Interviewer: The target is an archaeal DNA-directed RNA polymerase, or possibly one domain of it.

Target sequence: MNGGKKMYTLEVREDTIRIPAEYIREGQSLSQHVDRLAHQAFEGKFDDDDNFVIVTYDHEMIGRGRIIHGDGAIYQNVRFKAVLFRLDSNEIVDGAVSEVLEFGAFVQIGPLEGLLHKSQILEEPVQINQNEGKITGSRSGSQLSIADPLRSRVVTLSLNTHDPRSSKIGLTCKQPGLGAHEWLVNGGE

Starting minibinder: MSLEFLISFVEFLASLLDNPELKKRYEELAKVYKNADSFTRKEKRKVFKQIDEFLDEFYEEEDKKQ

Computed backbone of the complex, before any changes:
């Protein structure tokens, strides 16, 4: 049991969206744009606490909008719900193989991808068939293929707040209880 | 997965190395490749080989810490 650690959380937040002046000049109401502008402003980004904002919803305008001198836009406070994703070093995470390369695999973990190097897959050398998207343990014959679910541990982590998809995540399966789900069901290695 | 991403991944992992000569070598190599505008097919093959060599060396060093 992973006591007190949650990869996904739901929070109620308040923040500000910018409503461009051209939307006002087009005769449109502020409420017509709130959802779209909130999605653009908040989704797909890391917040100040290294939480990734997956989706926002239930947006409500709070109070009156404010005009900032020289900007020509309305700044509107909104309250909303956010689904957050958080990844920390040394966590056990579930994911799926997204790509097989000569030196290992990439694994999709929530909104991010991590590198699983060929030396970190099994306690034995592996054979990689990039064309077939398959990795096979040389001694055991255990297989890992594209789309296979697996459990791994985060061993290196560098989040990129400016471009979350450029975050660098290093993974390992070289511990008891890690690896492809098929290996764990069939007696584990 | 782009070659530019992999080069940046190498730079990150190299910064974690304890061996200063190996760290400096791979950080400098990654910086050179990050500044390139494009790669020919031959150049891409060379860079992939260097990435493979680096990852082997990096994980050998990490496994020694067990």
């Amino acid at each position: 049991m992973n006591g007190g650690k949650k990869m996904y959380t739901l929070e109620v937040r308040e923040d500000t969206i910018r409503i461009p002046a051209e939307y006002i000049r087009e005769g449109q109401s502020l409420s017509q744009h709130v959802d779209r502008l909130a999605h653009q402003a908040f989704e797909g980004k890391f917040d100040d606490d290294d939480n990734f904002v997956i989706v926002t919803y239930d947006h409500e305008m709070i109070g009156r909008g404010r005009i900032i001198h020289g900007d020509g836009a309305i700044y509107q406070n909104v309250r909303f719900k956010a689904v957050l994703f958080r990844l920390d070093s040394n966590e056990i995470v579930d994911g799926a193989v997204s790509e097989v390369l000569e030196f290992g695999a990439f694994v999709q973990i929530g909104p991010l991808e991590g590198l699983l190097h060929k030396s970190q897959i099994l306690e034995e050398p592996v054979q990689i068939n990039q064309n077939e998207g398959k990795i096979t343990g040389s001694r055991s014959g255990s297989q890992l293929s594209i789309a296979d679910p697996l459990r791994s541990r985060v061993v290196t982590l560098s989040l990129n707040t400016h471009d979350p998809r450029s975050s660098k995540i290093g993974l390992t399966c070289k511990q008891p209880g890690l690896g492809a789900h098929e290996w764990l069901v069939n007696g584990g290695e | 997965m782009s070659l530019e991403f992999l080069i940046s991944f190498v730079e990150f992992l190299a910064s974690l190395l304890d061996n200063p000569e190996l760290k400096k070598r791979y950080e400098e190599l990654a910086k050179v490749y990050k500044n390139a505008d494009s790669f020919t097919r031959k150049e891409k093959r060379k860079v992939f080989k260097q990435i493979d060599e680096f990852l082997d060396e990096f994980y050998e060093e990490e496994d020694k810490k067990q």

Designer: Every structure and binding outcome here is a computed prediction, with no affinity measurement behind it.

Interviewer: Round one mutates the binder with L6H, F12Y and D63N. Any binding benefit?

Designer: None; they're a large predicted liability. In the starting design, L6 rests on target F103 and F106, F12 covers target T156, L157, S158 and K168, and D63 bonds to target Q120 and K174. The mutations add polarity at two packing sites and remove a charge. The variant can't be placed reliably, so the starting design remains the baseline.

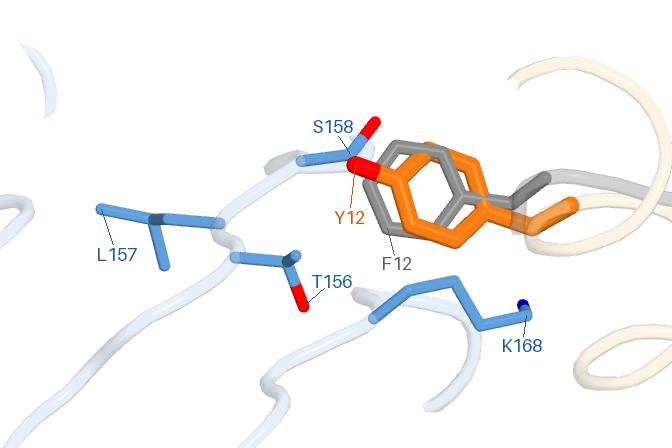
F12Y beside target T156, L157, S158 and K168, with the old side chain gray, the new orange and the target blue. Each close-up shows one of several predicted models, with close polar atoms joined by dashes; only those that persist from model to model count as bonds in the text.

Interviewer: Compare K49H, on the binder's third helix, with the baseline. Which binds more tightly?

Designer: The K49H variant, by prediction, and it becomes the baseline. Neither side chain keeps a steady hold on the target. The only new feature is binder D52 lying near the like-charged target E102, so the contacts don't explain the gain.

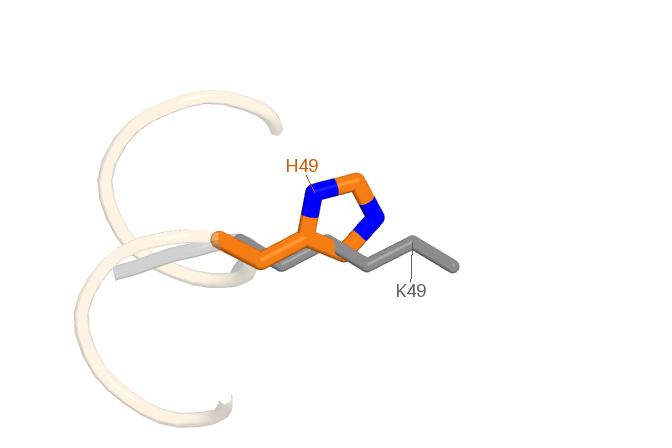
K49H, with no target residue close enough to draw.

Interviewer: Would a variant with D52T, L55I and Y59F be preferred?

Designer: No, the baseline is predicted to bind far better. On the third helix, D52 forms a salt bridge with target K118, L55 sits against target F103, L115 and H117, and Y59 meets target H117 and Q120. Removing a charge, moving a branch and dropping a hydroxyl together leave no trustworthy pose.

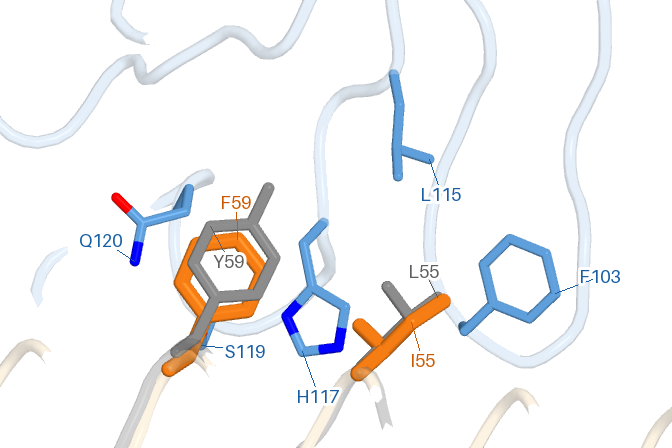
Y59F and L55I overlaid on the baseline's pose, near target F103, L115, H117 and Q120.

Interviewer: Is L6I alone predicted to strengthen or weaken binding?

Designer: To weaken it. Isoleucine still touches target F103 and F106, and binder M1 gains contacts with target E99 and E113, but binder L55 loses target L115. Branching closer to the first helix's backbone may shift how the binder sits. The baseline keeps leucine.

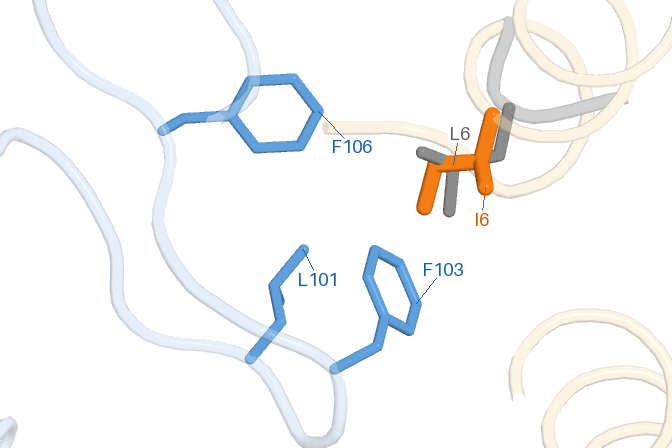
L6I beside target L101, F103 and F106.

Interviewer: Can you tell me whether M1Y, F12K and L55Y damage the interface?

Designer: Yes, predicted binding suffers badly, and the binder has no dependable placement. M1, in the opening loop, had leaned on target F106. Lysine at 12 would bring positive charge near target K168, while tyrosine might crowd L55's place by target F103, L115 and H117. Either could contribute.

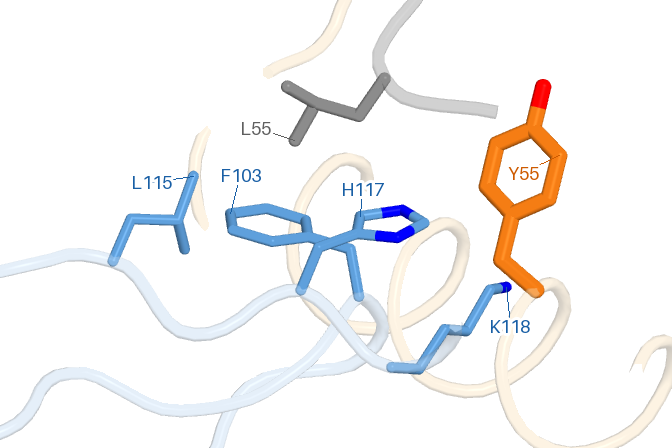
L55Y overlaid on the baseline's pose, near target F103, L115, H117 and K118.

Interviewer: Is anything gained from F9L, L55A and D63M?

Designer: No, the model shows a heavy loss and no convincing pose. F9, on the first helix, normally lies against target L115, K168 and I169. Shrinking both it and L55 probably leaves target L115 poorly covered, and methionine can't replace D63's salt bridge to target K174.

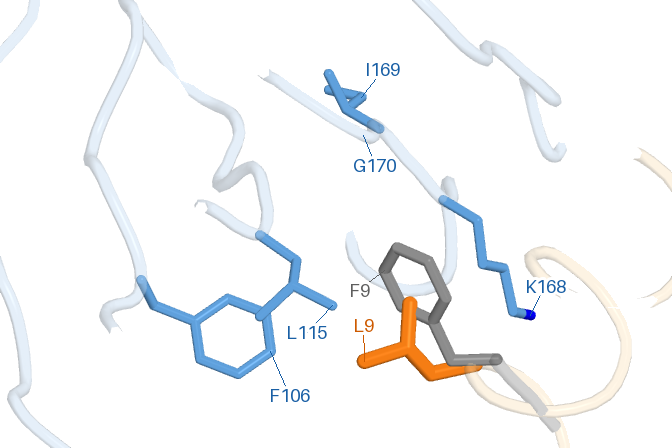
F9L overlaid on the baseline's pose, near target F106, L115, K168 and I169.

Interviewer: Which binds more tightly, the baseline or a variant with M1L, D52E and D56Q?

Designer: The baseline, by a wide predicted margin. Leucine at 1 adds target L101 to its contact with target F106, but both salt bridges to target K118 disappear. Binder E52 stays near the negative target E102, and binder Q56 only grazes target H117 and K118. Keeping the repulsion while losing the attraction is a plausible cause.

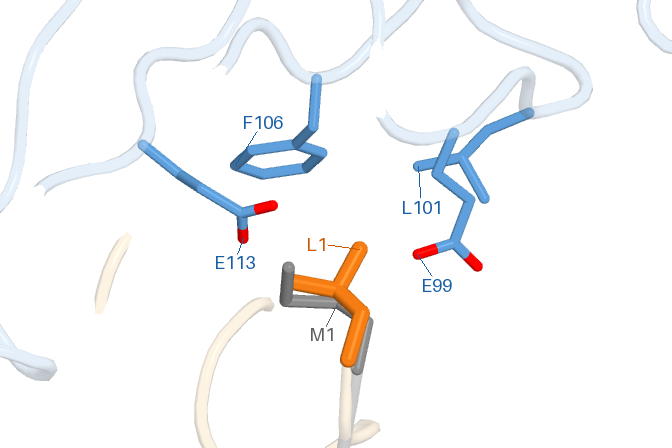
M1L beside target E99, L101, F106 and E113.

Interviewer: Would you favor F5Y, L6I and F12E over the baseline?

Designer: No, the baseline is expected to bind much better. All three sit on the first helix, where F5 meets target F106 and S166, and L6 meets target F103 and F106. Glutamate also removes the ring spanning target T156 to S158. With no reliable pose, I can't separate their effects.

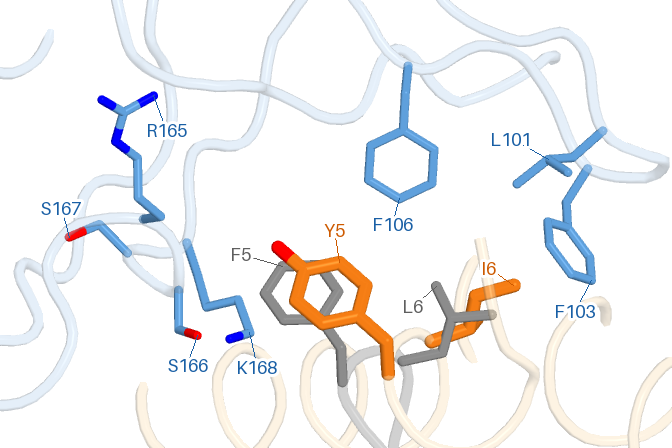
F5Y and L6I near target F103, F106, S166 and K168.

Interviewer: Do M1P, K46E and D52S strengthen or weaken binding?

Designer: They're predicted to strengthen it, and all three join the baseline. Proline touches target L101 as well as F106, while binder position 46 has no lasting target contact either way. Serine at 52 gives up the salt bridge to target K118, but escapes repulsion from target E102 and touches target F103. That trade may help, though no mutation is isolated here.

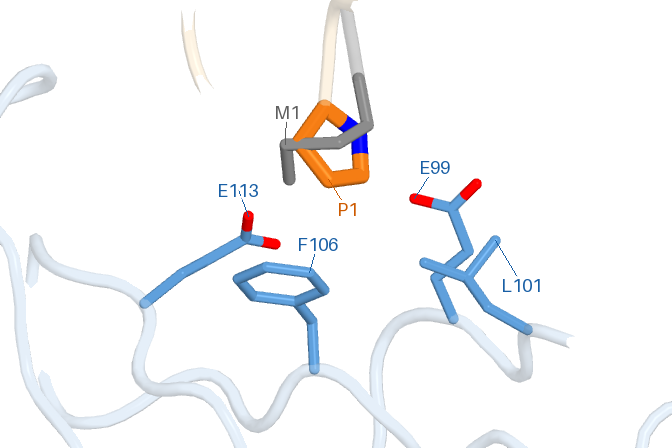
M1P beside target E99, L101, F106 and E113.

Interviewer: Do I51L, D56K and D63Y harm the interface?

Designer: Yes, severely in the prediction, which finds no credible pose. In the baseline, I51 touches target F103, D56 hydrogen-bonds to target H117, and D63 pairs with target K174. Reversing one acid's charge near target K118 and removing the other's probably suits this lysine-bearing surface poorly.

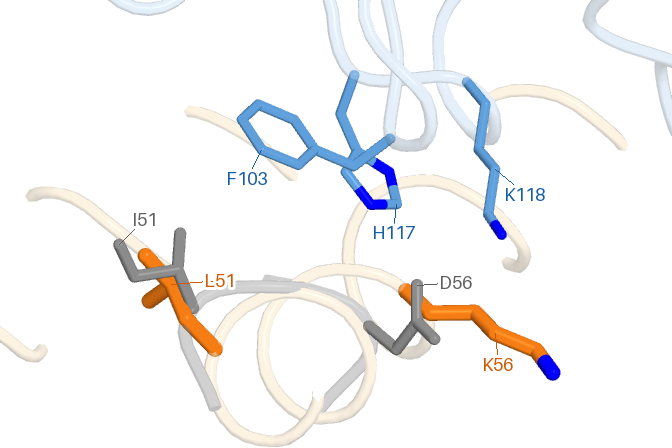
D56K and I51L overlaid on the baseline's pose, near target F103, H117 and K118.

Interviewer: Any benefit from P1E, F5M and L55F?

Designer: None; the computed penalty is large. Glutamate at 1 keeps target F106, but loses target L101 and approaches the like-charged target E113. Methionine at 5 doesn't hold the ring's contacts with target F106, S166 and K168. Binder F55 retains leucine's partners, so the visible losses are at positions 1 and 5.

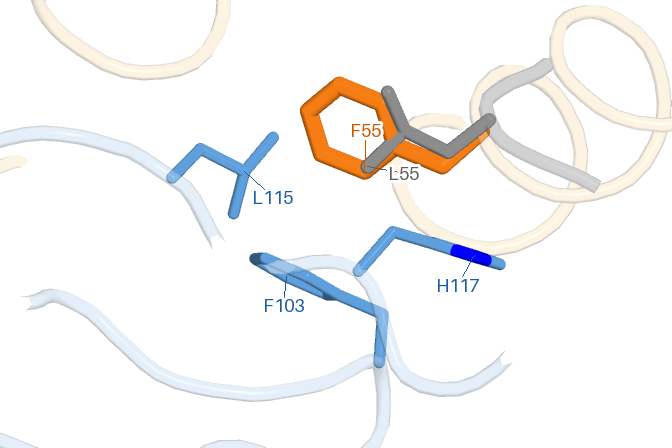
L55F beside target F103, L115 and H117.

Interviewer: Set L6I, R25K and E62W against the baseline. Which binds more tightly?

Designer: The variant is predicted to, and it's the new baseline. Binder I6 keeps target F103 and F106, and position 25, on the second helix, has no steady target contact. Tryptophan at 62 reaches target T156, where glutamate had no stable partner. Binder L13 loses that threonine, while binder P1 gains target E99. Since L6I alone hurt earlier, the tryptophan's broad surface is an appealing explanation, but it isn't tested separately.

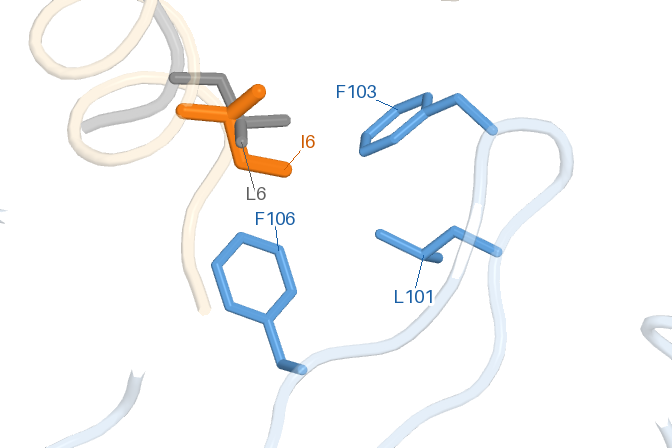
L6I beside target L101, F103 and F106.

Interviewer: Is a variant with F5Y, F9M and L16E preferable?

Designer: No, the baseline binds better in the model. Tyrosine preserves position 5's packing and adds a hydrogen bond to the backbone of target S167. However, methionine at 9 loses target I169, and glutamate at 16 only brushes target T156, which leucine packed against. The lost packing seems to outweigh the new bond.

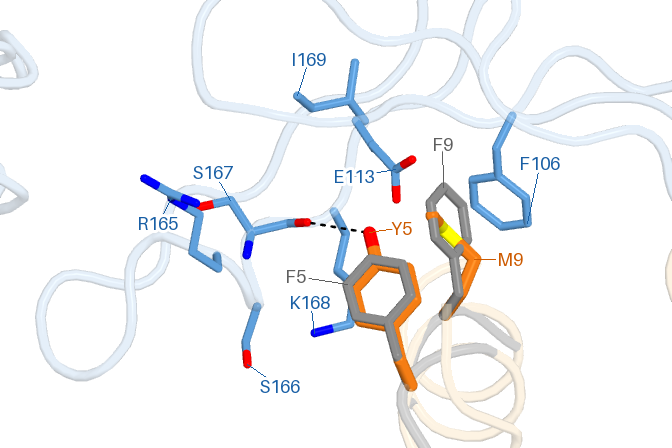
F5Y and F9M near target F106, S166, S167, K168 and I169.

Interviewer: Which way do F9M, F12E and K34P move binding?

Designer: They're predicted to weaken it sharply. Binder M9 trades target I169 for F106. Binder E12 gains a hydrogen bond to target S158 and a salt bridge to target K168, but loses target T156 and L157. Polar bonds may be poor compensation for the ring's coverage. Position 34 holds no target contact, though proline could disturb the second helix.

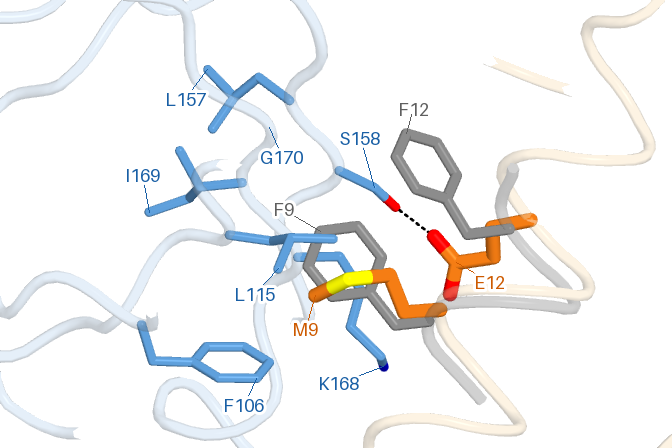
F9M and F12E near target F106, L157, S158, K168 and I169.

Interviewer: Is the interface damaged by L55I, Y59H and D63Y?

Designer: Yes, modelled binding drops steeply. Binder I55 keeps target F103 and H117 but loses L115, and the smaller H59 no longer reaches target Q120. Tyrosine at 63 rests against target Q120, without aspartate's hydrogen bond to it or salt bridge to target K174. The third helix apparently loosens at all three sites.

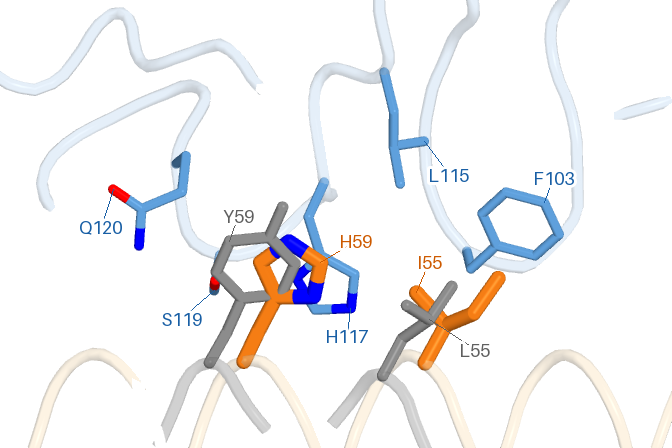
L55I and Y59H near target F103, L115, H117 and Q120.

Interviewer: Does binding benefit from P20K, A36P and I51V?

Designer: No, they're a predicted liability. Binder positions 20, on the second helix, and 36, in a loop, don't engage the target steadily before or after. Valine at 51 still touches target F103, with one carbon fewer. The contacts leave this loss unexplained.

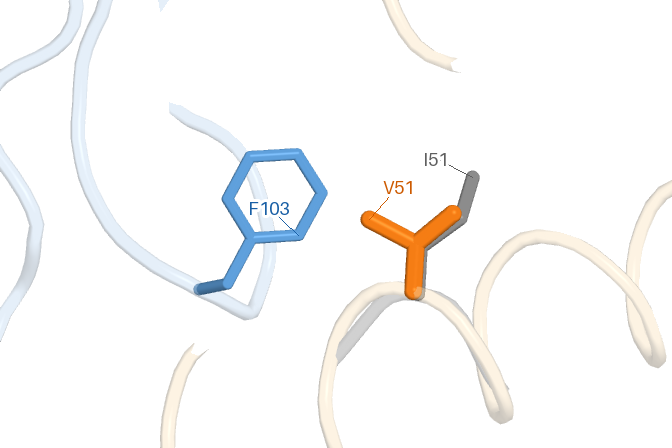
I51V beside target F103.

Interviewer: Between the baseline and a variant with S8E, S52E and L55I, which binds more tightly?

Designer: The baseline, and the predicted gap is large. Position 8 swaps a hydrogen bond to target K168 for a salt bridge. Where S52 only skimmed target E102 and F103, glutamate presses against both, putting two acids together. Binder I55 again loses target L115, and binder F48 loses target F103, although binder F9 gains target F106. Disrupted packing around target F103 may be responsible.

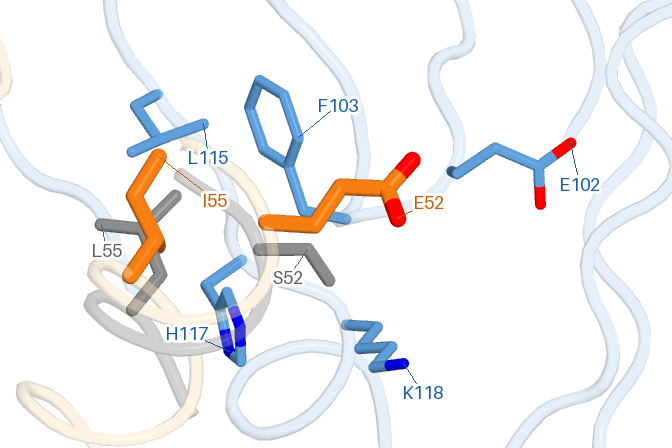
L55I and S52E near target E102, F103, L115 and H117.

Interviewer: Would F5I, F9I and F12Y be preferred for engaging the target?

Designer: No, predictions strongly favor the baseline. Binder I5 merely grazes target R165 and S166. Binder I9 gains target F106 but loses L115 and I169, while binder Y12 loses target T156 and L157. Binder S8's hydrogen bond to target K168 also goes. These replacements seem unable to fill the space as the phenylalanines do.

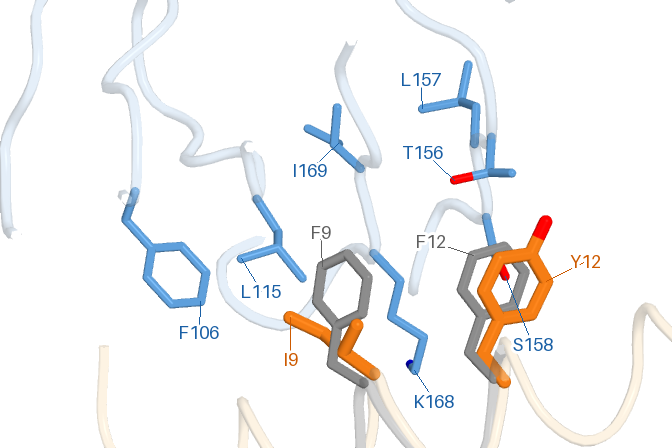
F12Y and F9I near target L115, T156, L157, K168 and I169.

Interviewer: Which design comes out best overall?

Designer: The round twelve baseline, carrying M1P, L6I, R25K, K46E, K49H, D52S and E62W. It's predicted to bind far better than the start, with a confidently modelled interface.

Final sequence: PSLEFIISFVEFLASLLDNPELKKKYEELAKVYKNADSFTRKEKREVFHQISEFLDEFYEEWDKKQ

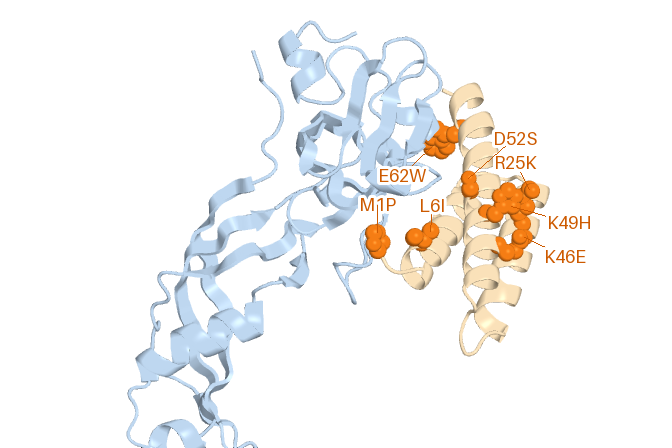
The final complex, with the target pale blue, the binder pale orange and side chains that differ from the start as orange spheres.

Interviewer: What does this target want from a binder?

Designer: The predictions favor broad hydrophobic packing from two helices. On the first, they favor binder F5, F9 and F12 around target K168, with S8 hydrogen-bonding to it. Binder P1 and an aliphatic residue at 6 cover target F106, while binder L16 and W62 meet target T156.

On the third helix, they favor binder F48, I51 and L55 around target F103, with that leucine also reaching target L115, and binder Y59 against target H117 and Q120. Acids suit binder positions 56 and 63, opposite target K118 and K174, whereas a small neutral residue seems preferable at 52.

They discourage shrinking the aromatic side chains, trading packing for polar bonds, and placing acids beside target E102 or E113. Most mutations come in groups, so these preferences for individual positions remain inferences.